The site on this Bacteroides DUF488 domain-containing protein poses a mixed chemical problem. It is made largely of loops, with aromatic rings and exposed backbone lying among lysines, arginines and acidic side chains. A binder has to cover the nonpolar patches while accommodating the charges around them. All structures here are computed, and each change in binding is a model's prediction rather than a measurement.

The target sequence: MEIYTSYFGKLKRLQESNILPVSITVIPPRWFGGRTYVELAPRRGMLGLSSDEYRKEFSKILRMNSPMKVYKDLEIMVRNDKKVAIALLCYESPEKFCHRHLVAEWFMEKLGIEVREFDYVPKIEAPVPEQLNLF

The starting binder, a 78-residue minibinder: NLEDQVEYIERRIARSRNPDRHERLLRRFRRLYRRTRRAFEANPGEITEEMQNLLDEFYFVQYLLNDALDRAEEEEAQ

A model of the two together, with the target as the first chain:
């Protein structure tokens, strides 16, 4: 079973690819109407945290979960909905780091499963303003 | 954050073969960004019903723009 990360902006392309979209957000958009997997969602109290505090709190959530149980839960959803793969959705576009990428790192670290961003190819562009590291 | 979402869409539009075809929807997206940002600034640390409605609409327009851009890229690759 393939597992992807994605975001709500790719929902149409995911559906066309027969990939099960599953939200891992506290509150998905109401127009989404799809499944949520609450075990991988941040907690409601995290919505105002700084990026560093958010990462620390989400790491605690991951440590409370069994990676194999989570994988089996997702596999059951894919089979029940007769899909070919699953995508874990957050709000952020692919260039922005969010908790879905912490989940991807966790699957690789714990189970050796590669989880990639769906339909995303980083562009190499000469004139894109680069962040200057003035160190 | 919401600004990064707008910037990503703007970069995709700038790289597209016909940026002007997305102008109406981009203007709506930018207006939603400003309204949503102002709502958060007016109520720091709170998620009101108005904010949820604005966020739902903001992300719906993002979805429409992504779909339009994905379709345009497929046409350009033919």

The binder engages the site with two helices. Its first lies along the target loop from Glu92 to Lys96, while its third runs past the target's Arg30, Trp31 and the stretch from Tyr7 to Glu16. Every replacement is made in the binder and compared with the working design, the best so far.

The first design has alanine in place of Phe60, and predicted affinity falls. Both side chains touch target Trp31, but a methyl group covers much less of an indole than a phenyl ring can. The binder's Tyr63 also loses contact with that tryptophan, so thinner packing is the likely cause.

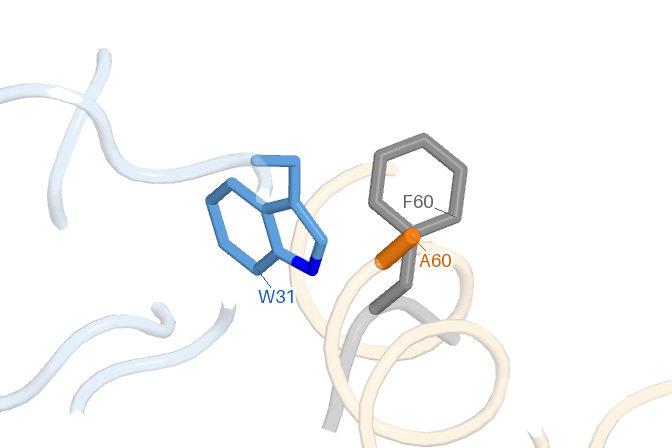
Alanine in place of Phe60 beside target Trp31, with the old side chain gray, the new one orange and target residues blue. Each close-up shows one of several predicted models, with close polar atoms joined by dashes; the discussion ignores those that don't recur across predictions.

With lysine in place of Gln5, the binder may well hold the target far less tightly. In the first helix, glutamine rests against target Glu92 and Ser93 and hydrogen-bonds to the serine's backbone. The model cannot place the lysine variant reliably; perhaps a long, charged side chain fits poorly so close to the loop.

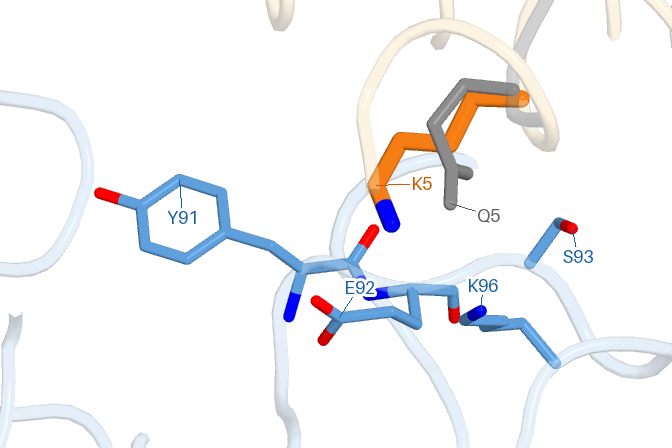
Lysine in place of Gln5, laid onto the working design's pose near target Tyr91, Glu92, Ser93 and Lys96.

Checked in silico, asparagine in place of Gln62 looks like a large upgrade. Glutamine leans on target Tyr7, whereas the shorter amide makes no lasting contact. The binder's Asn66 now packs against Tyr7, and its Gln5 shifts its hydrogen bond to the backbone of target Tyr91. Removing bulk may let the neighbors settle better. This becomes the working design.

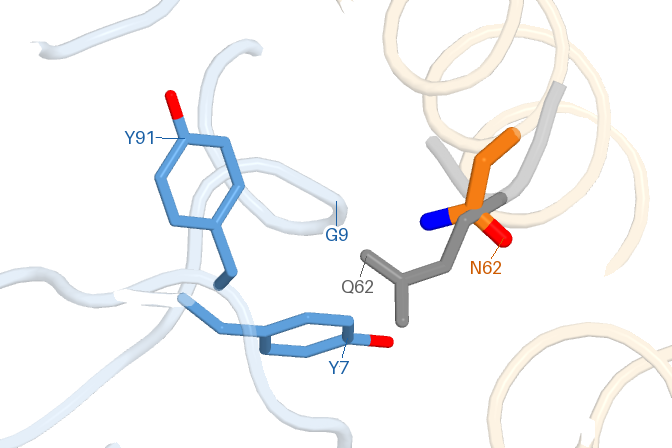
Asparagine in place of Gln62, with target Tyr7, Gly9 and Tyr91.

Methionine in place of Asn1, together with lysine in place of Asp67, sharply weakens predicted affinity. Asn1 only grazes target Glu92, while Asp67 lies against target Lys12. No dependable complex emerges. Setting lysine beside lysine is a plausible culprit, though the two replacements are not tested separately.

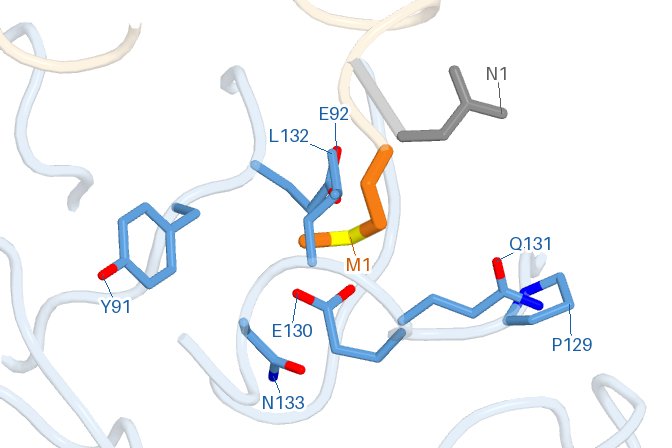
Methionine in place of Asn1, laid onto the working design's pose near target Tyr91, Glu92 and Pro129 to Asn133.

The next design carries aspartate in place of Asn66, and computed affinity decreases. Aspartate keeps the hydrogen bond to target Tyr7 and the packing on Tyr7 and Gly9, and adds a salt bridge to target Lys10. These contacts do not explain the loss, but they show that an extra ion pair is no guarantee of improvement.

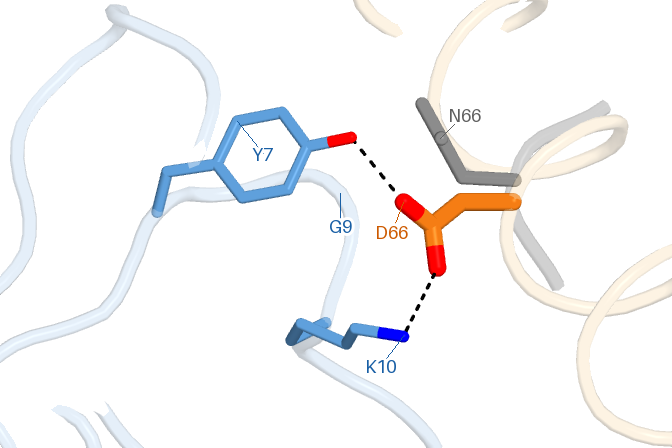
Aspartate in place of Asn66, with target Tyr7, Gly9 and Lys10.

Taken together, histidine in place of Asn1 and valine in place of Ile47 may well loosen binding. Both are loop positions. The first gives up its faint touch on target Glu92, and the second has no stable partner before or after, so the interface offers little explanation.

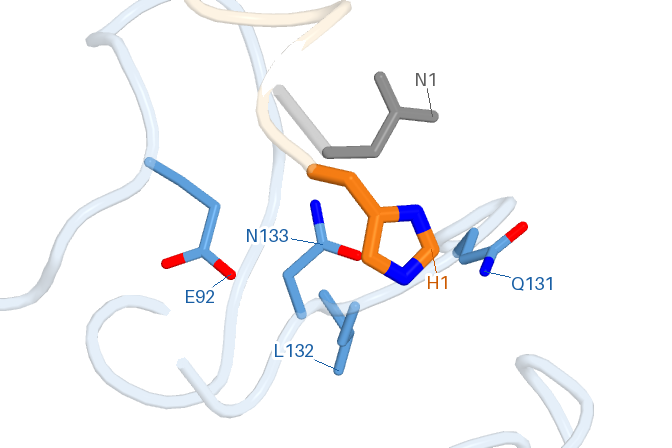
Histidine in place of Asn1, near target Glu92, Gln131, Leu132 and Asn133.

In the model, tryptophan in place of Tyr63 looks like a severe downgrade. The tyrosine, on the third helix, nestles among target Gly9, Leu11, Lys12 and Trp31. With tryptophan, the binder's placement becomes uncertain, suggesting that the broader double ring overfills this space.

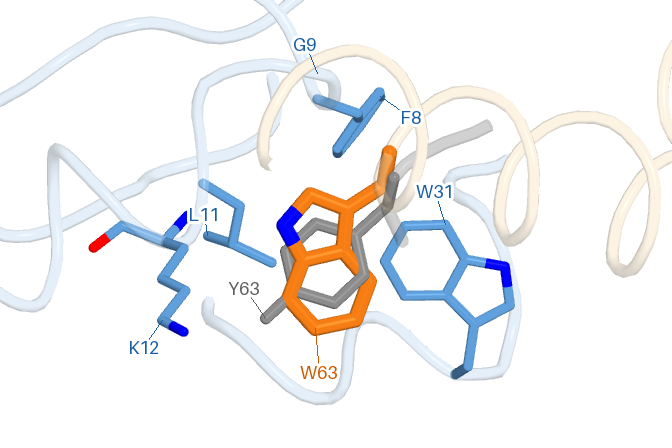
Tryptophan in place of Tyr63, with target Phe8, Gly9, Leu11, Lys12 and Trp31.

Glutamine in place of Asp4 lowers expected affinity. The longer, neutral side chain still reaches target Lys96 but cannot form aspartate's salt bridge with it. Either the lost charge or the added length could be responsible.

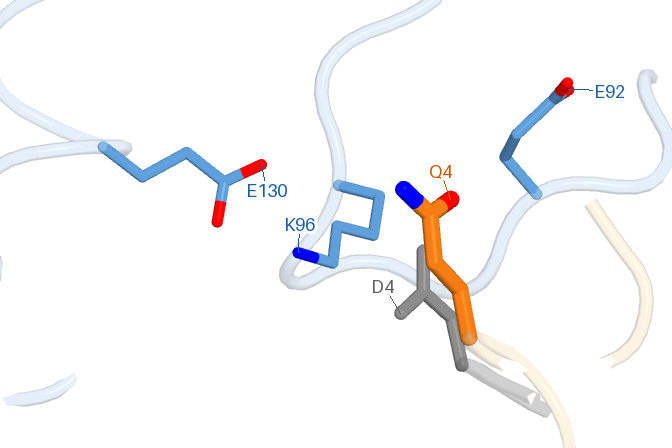
Glutamine in place of Asp4, with target Glu92, Lys96 and Glu130.

Another design pairs phenylalanine in place of Tyr59 with glutamate in place of Asp70, and predicted affinity drops steeply. The ring at 59 still meets target Tyr91, now without a hydroxyl. Glutamate keeps the salt bridge to target Lys10 but stops packing against it and approaches target Asp119, a like charge. Either replacement could carry the cost.

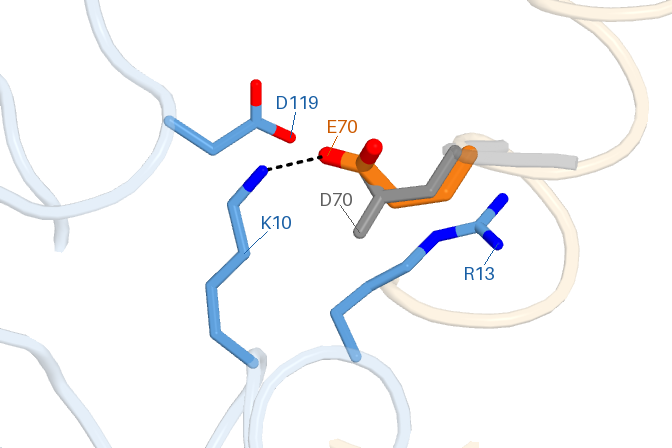
Glutamate in place of Asp70, with target Lys10, Arg13 and Asp119.

On its own, glutamate in place of Asn53 is expected to bind about as tightly as the working design. Asparagine hydrogen-bonds to target Arg30, while glutamate merely brushes it despite the opposite charge. That hydrogen bond seems dispensable, and the asparagine stays.

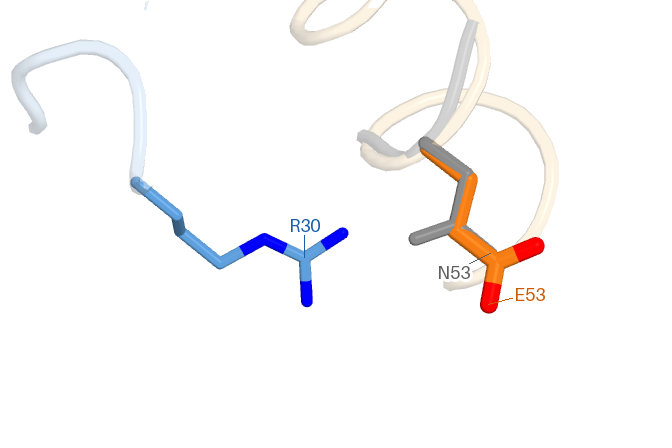
Glutamate in place of Asn53, beside target Arg30.

Modelled next, asparagine in place of Gln5 looks like an upgrade. The shorter amide preserves the hydrogen bond to the backbone of target Tyr91. The binder's Asp4 meanwhile trades its salt bridge with target Lys96 for hydrogen bonds to the side chain and backbone of target Ser93. A compact residue may let the helix sit more snugly, which also fits the result with lysine. The replacement is carried forward.

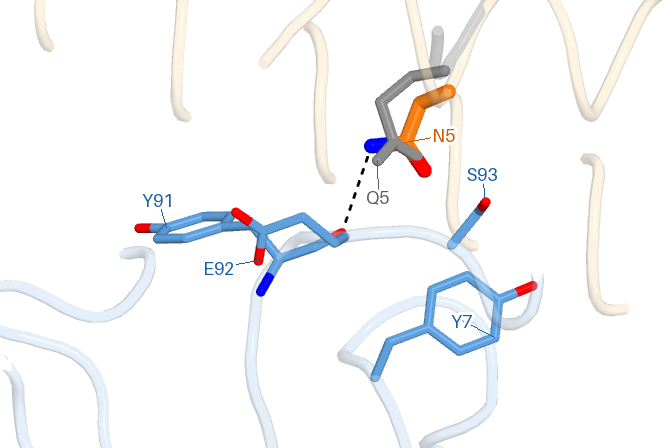
Asparagine in place of Gln5, with target Tyr7, Tyr91, Glu92 and Ser93.

Methionine in place of Tyr63, combined with aspartate in place of Glu74, improves predicted affinity. Methionine touches the same target residues as tyrosine (Gly9, Leu11, Lys12 and Trp31), and aspartate retains the salt bridge to target Arg13. The binder's Asp56 gains packing on Trp31, while its Asn66 loses packing on target Tyr7 and Gly9. A flexible chain may suit the space that tryptophan seems to overfill, but the credit belongs to the pair. Both enter the working design.

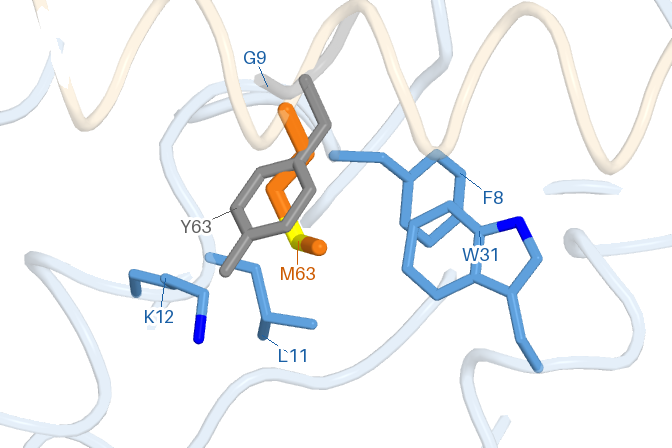
Methionine in place of Tyr63, with target Phe8, Gly9, Leu11, Lys12 and Trp31.

With glutamate in place of Asp56, computed affinity roughly matches the working design's. The longer acid keeps the salt bridge to target Arg30 and the hydrogen bonds with Arg30 and Trp31, while its packing moves from Trp31 to target Pro29. Either acid apparently serves, and aspartate is retained.

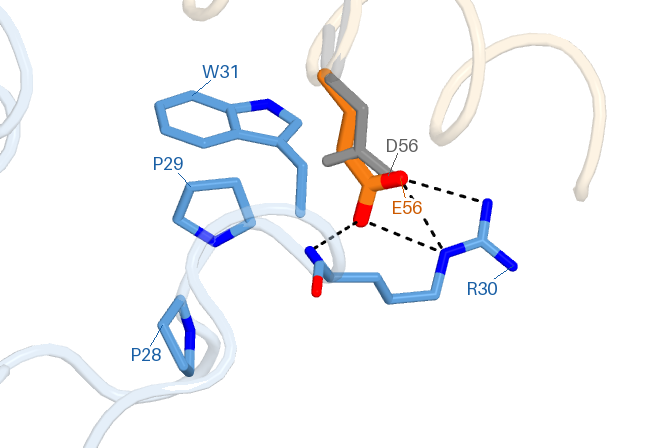
Glutamate in place of Asp56, with target Pro28, Pro29, Arg30 and Trp31.

Taken alone, asparagine in place of Asp4 may well bind just as tightly. It still hydrogen-bonds with target Ser93 and packs against target Lys96. Aspartate's salt bridge is already absent from the working design, so a short polar group probably matters more than charge in this arrangement. Asp4 remains.

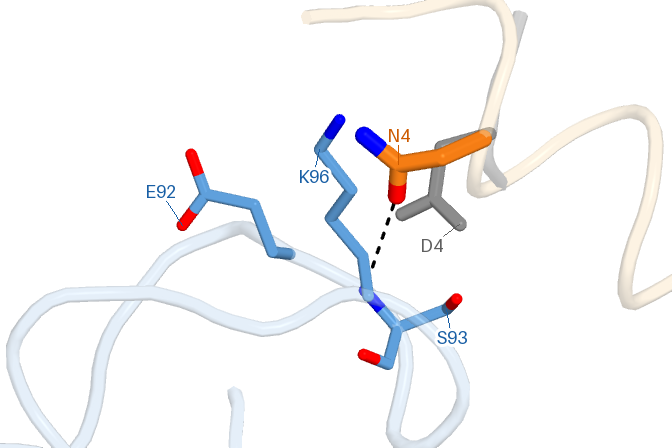
Asparagine in place of Asp4, with target Glu92, Ser93 and Lys96.

In silico, aspartate in place of Arg71 looks like a wash. Arginine pairs with target Glu16, and aspartate pairs with target Arg13 instead. With both charges on offer along this target helix, one salt bridge seems to substitute for another. The working design is unchanged.

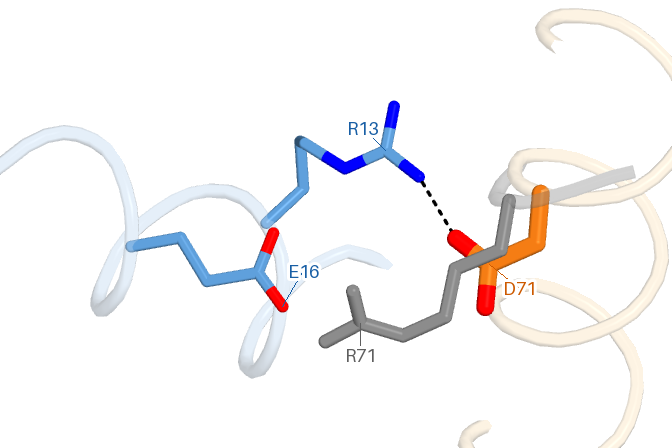
Aspartate in place of Arg71, with target Arg13 and Glu16.

Phenylalanine in place of Tyr59, along with tyrosine in place of Met63, weakens predicted affinity. Both positions keep their target partners, but the binder's Asp56 no longer packs on target Trp31, reversing a gain that arrived with methionine. This is consistent with a preference for methionine at 63, although the missing hydroxyl at 59 could equally be the cause.

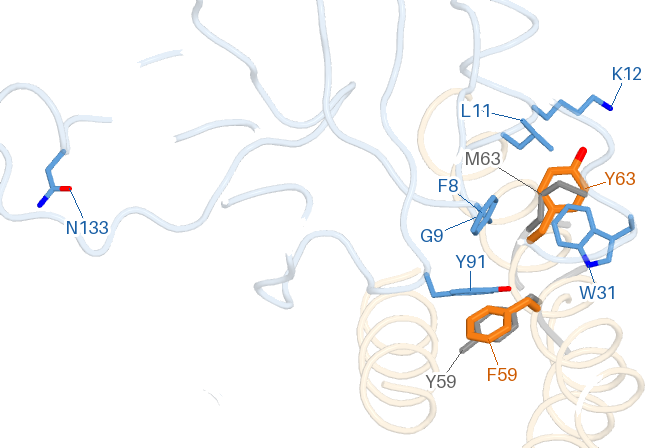
Phenylalanine in place of Tyr59 and tyrosine in place of Met63, with target Gly9, Leu11, Lys12, Trp31 and Tyr91.

The design with leucine in place of Asp56 has much lower computed affinity, and the model finds no convincing way to seat it. Leucine is close to aspartate in size, but its side chain can supply neither the salt bridge nor the hydrogen bond to target Arg30. Since glutamate is tolerated, the carboxylate appears to be what counts.

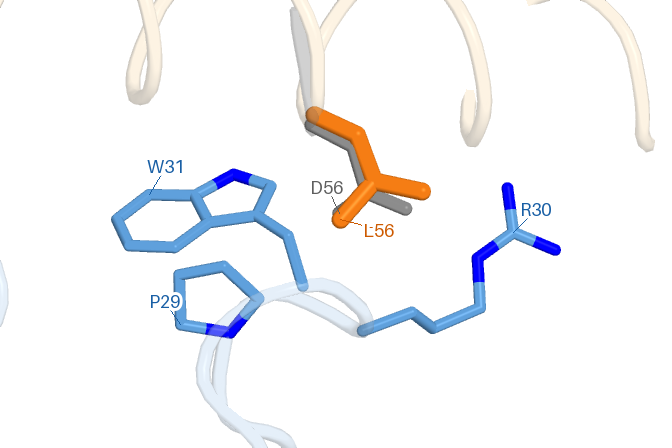
Leucine in place of Asp56, laid onto the working design's pose near target Pro29, Arg30 and Trp31.

By itself, asparagine in place of Ile47 is expected to bind about equally well. In the working design, this loop isoleucine now touches Phe135, the target's terminal residue, and asparagine lets that contact go. A chain end is often mobile, which may be why the loss matters little. Isoleucine is kept.

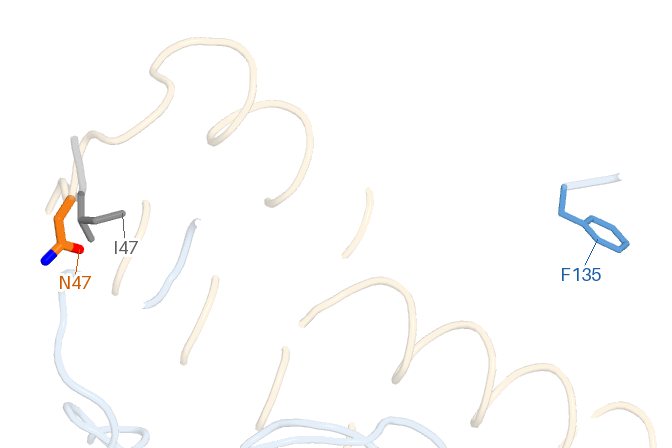
Asparagine in place of Ile47, near target Phe135.

Checked in the model, tyrosine in place of Glu49 looks like an even trade. Glutamate forms a salt bridge with target Arg30, which the ring only skims. The binder's Asp56 already pairs with that arginine, perhaps making another acid redundant. The replacement is not adopted.

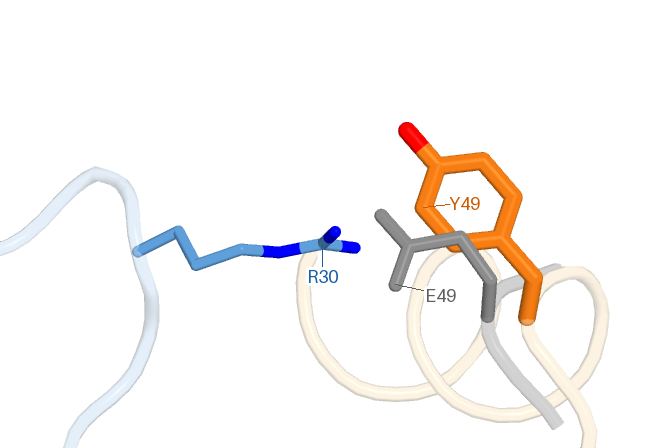
Tyrosine in place of Glu49, beside target Arg30.

The best design overall carries asparagine in place of both Gln5 and Gln62, methionine in place of Tyr63 and aspartate in place of Glu74. Its interface is modelled with confidence, and it is predicted to bind far better than the start.

Its sequence: NLEDNVEYIERRIARSRNPDRHERLLRRFRRLYRRTRRAFEANPGEITEEMQNLLDEFYFVNMLLNDALDRAEDEEAQ

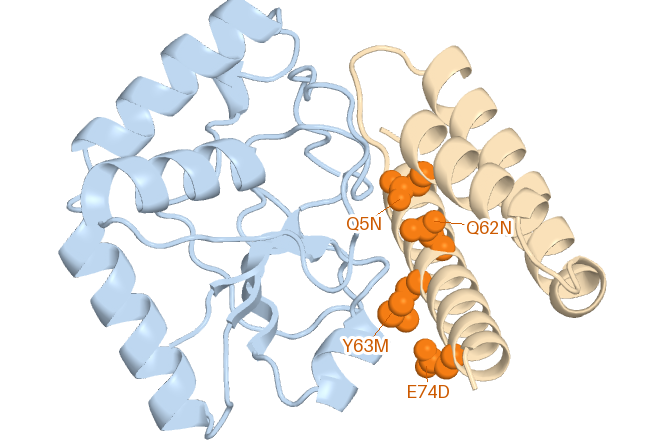
The final complex, with the target pale blue, the binder pale orange and side chains that differ from the start shown as orange spheres.

For this target, the predictions favor a close fit built from modest side chains. On the binder's third helix, they call for an acid at 56 to grip target Arg30, phenylalanine over alanine at 60 against target Trp31, and the shorter amide at 62. A neutral amide at 66 suits target Tyr7. Methionine at 63 with aspartate at 74 is favored as a pair. On the first helix, short polar residues at 4 and 5 suit target Ser93 and the backbone of Tyr91, beside the untested contacts of the binder's Tyr8 and Arg11 with the same target loop.

Binder positions 47, 49, 53 and 71 look more forgiving. The predictions argue against lysine at 5, leucine at 56, tryptophan at 63, glutamine at 4 and aspartate at 66. Tyr59, Asp67 and Asp70 are prudently left alone, although their replacements fare poorly only in paired tests.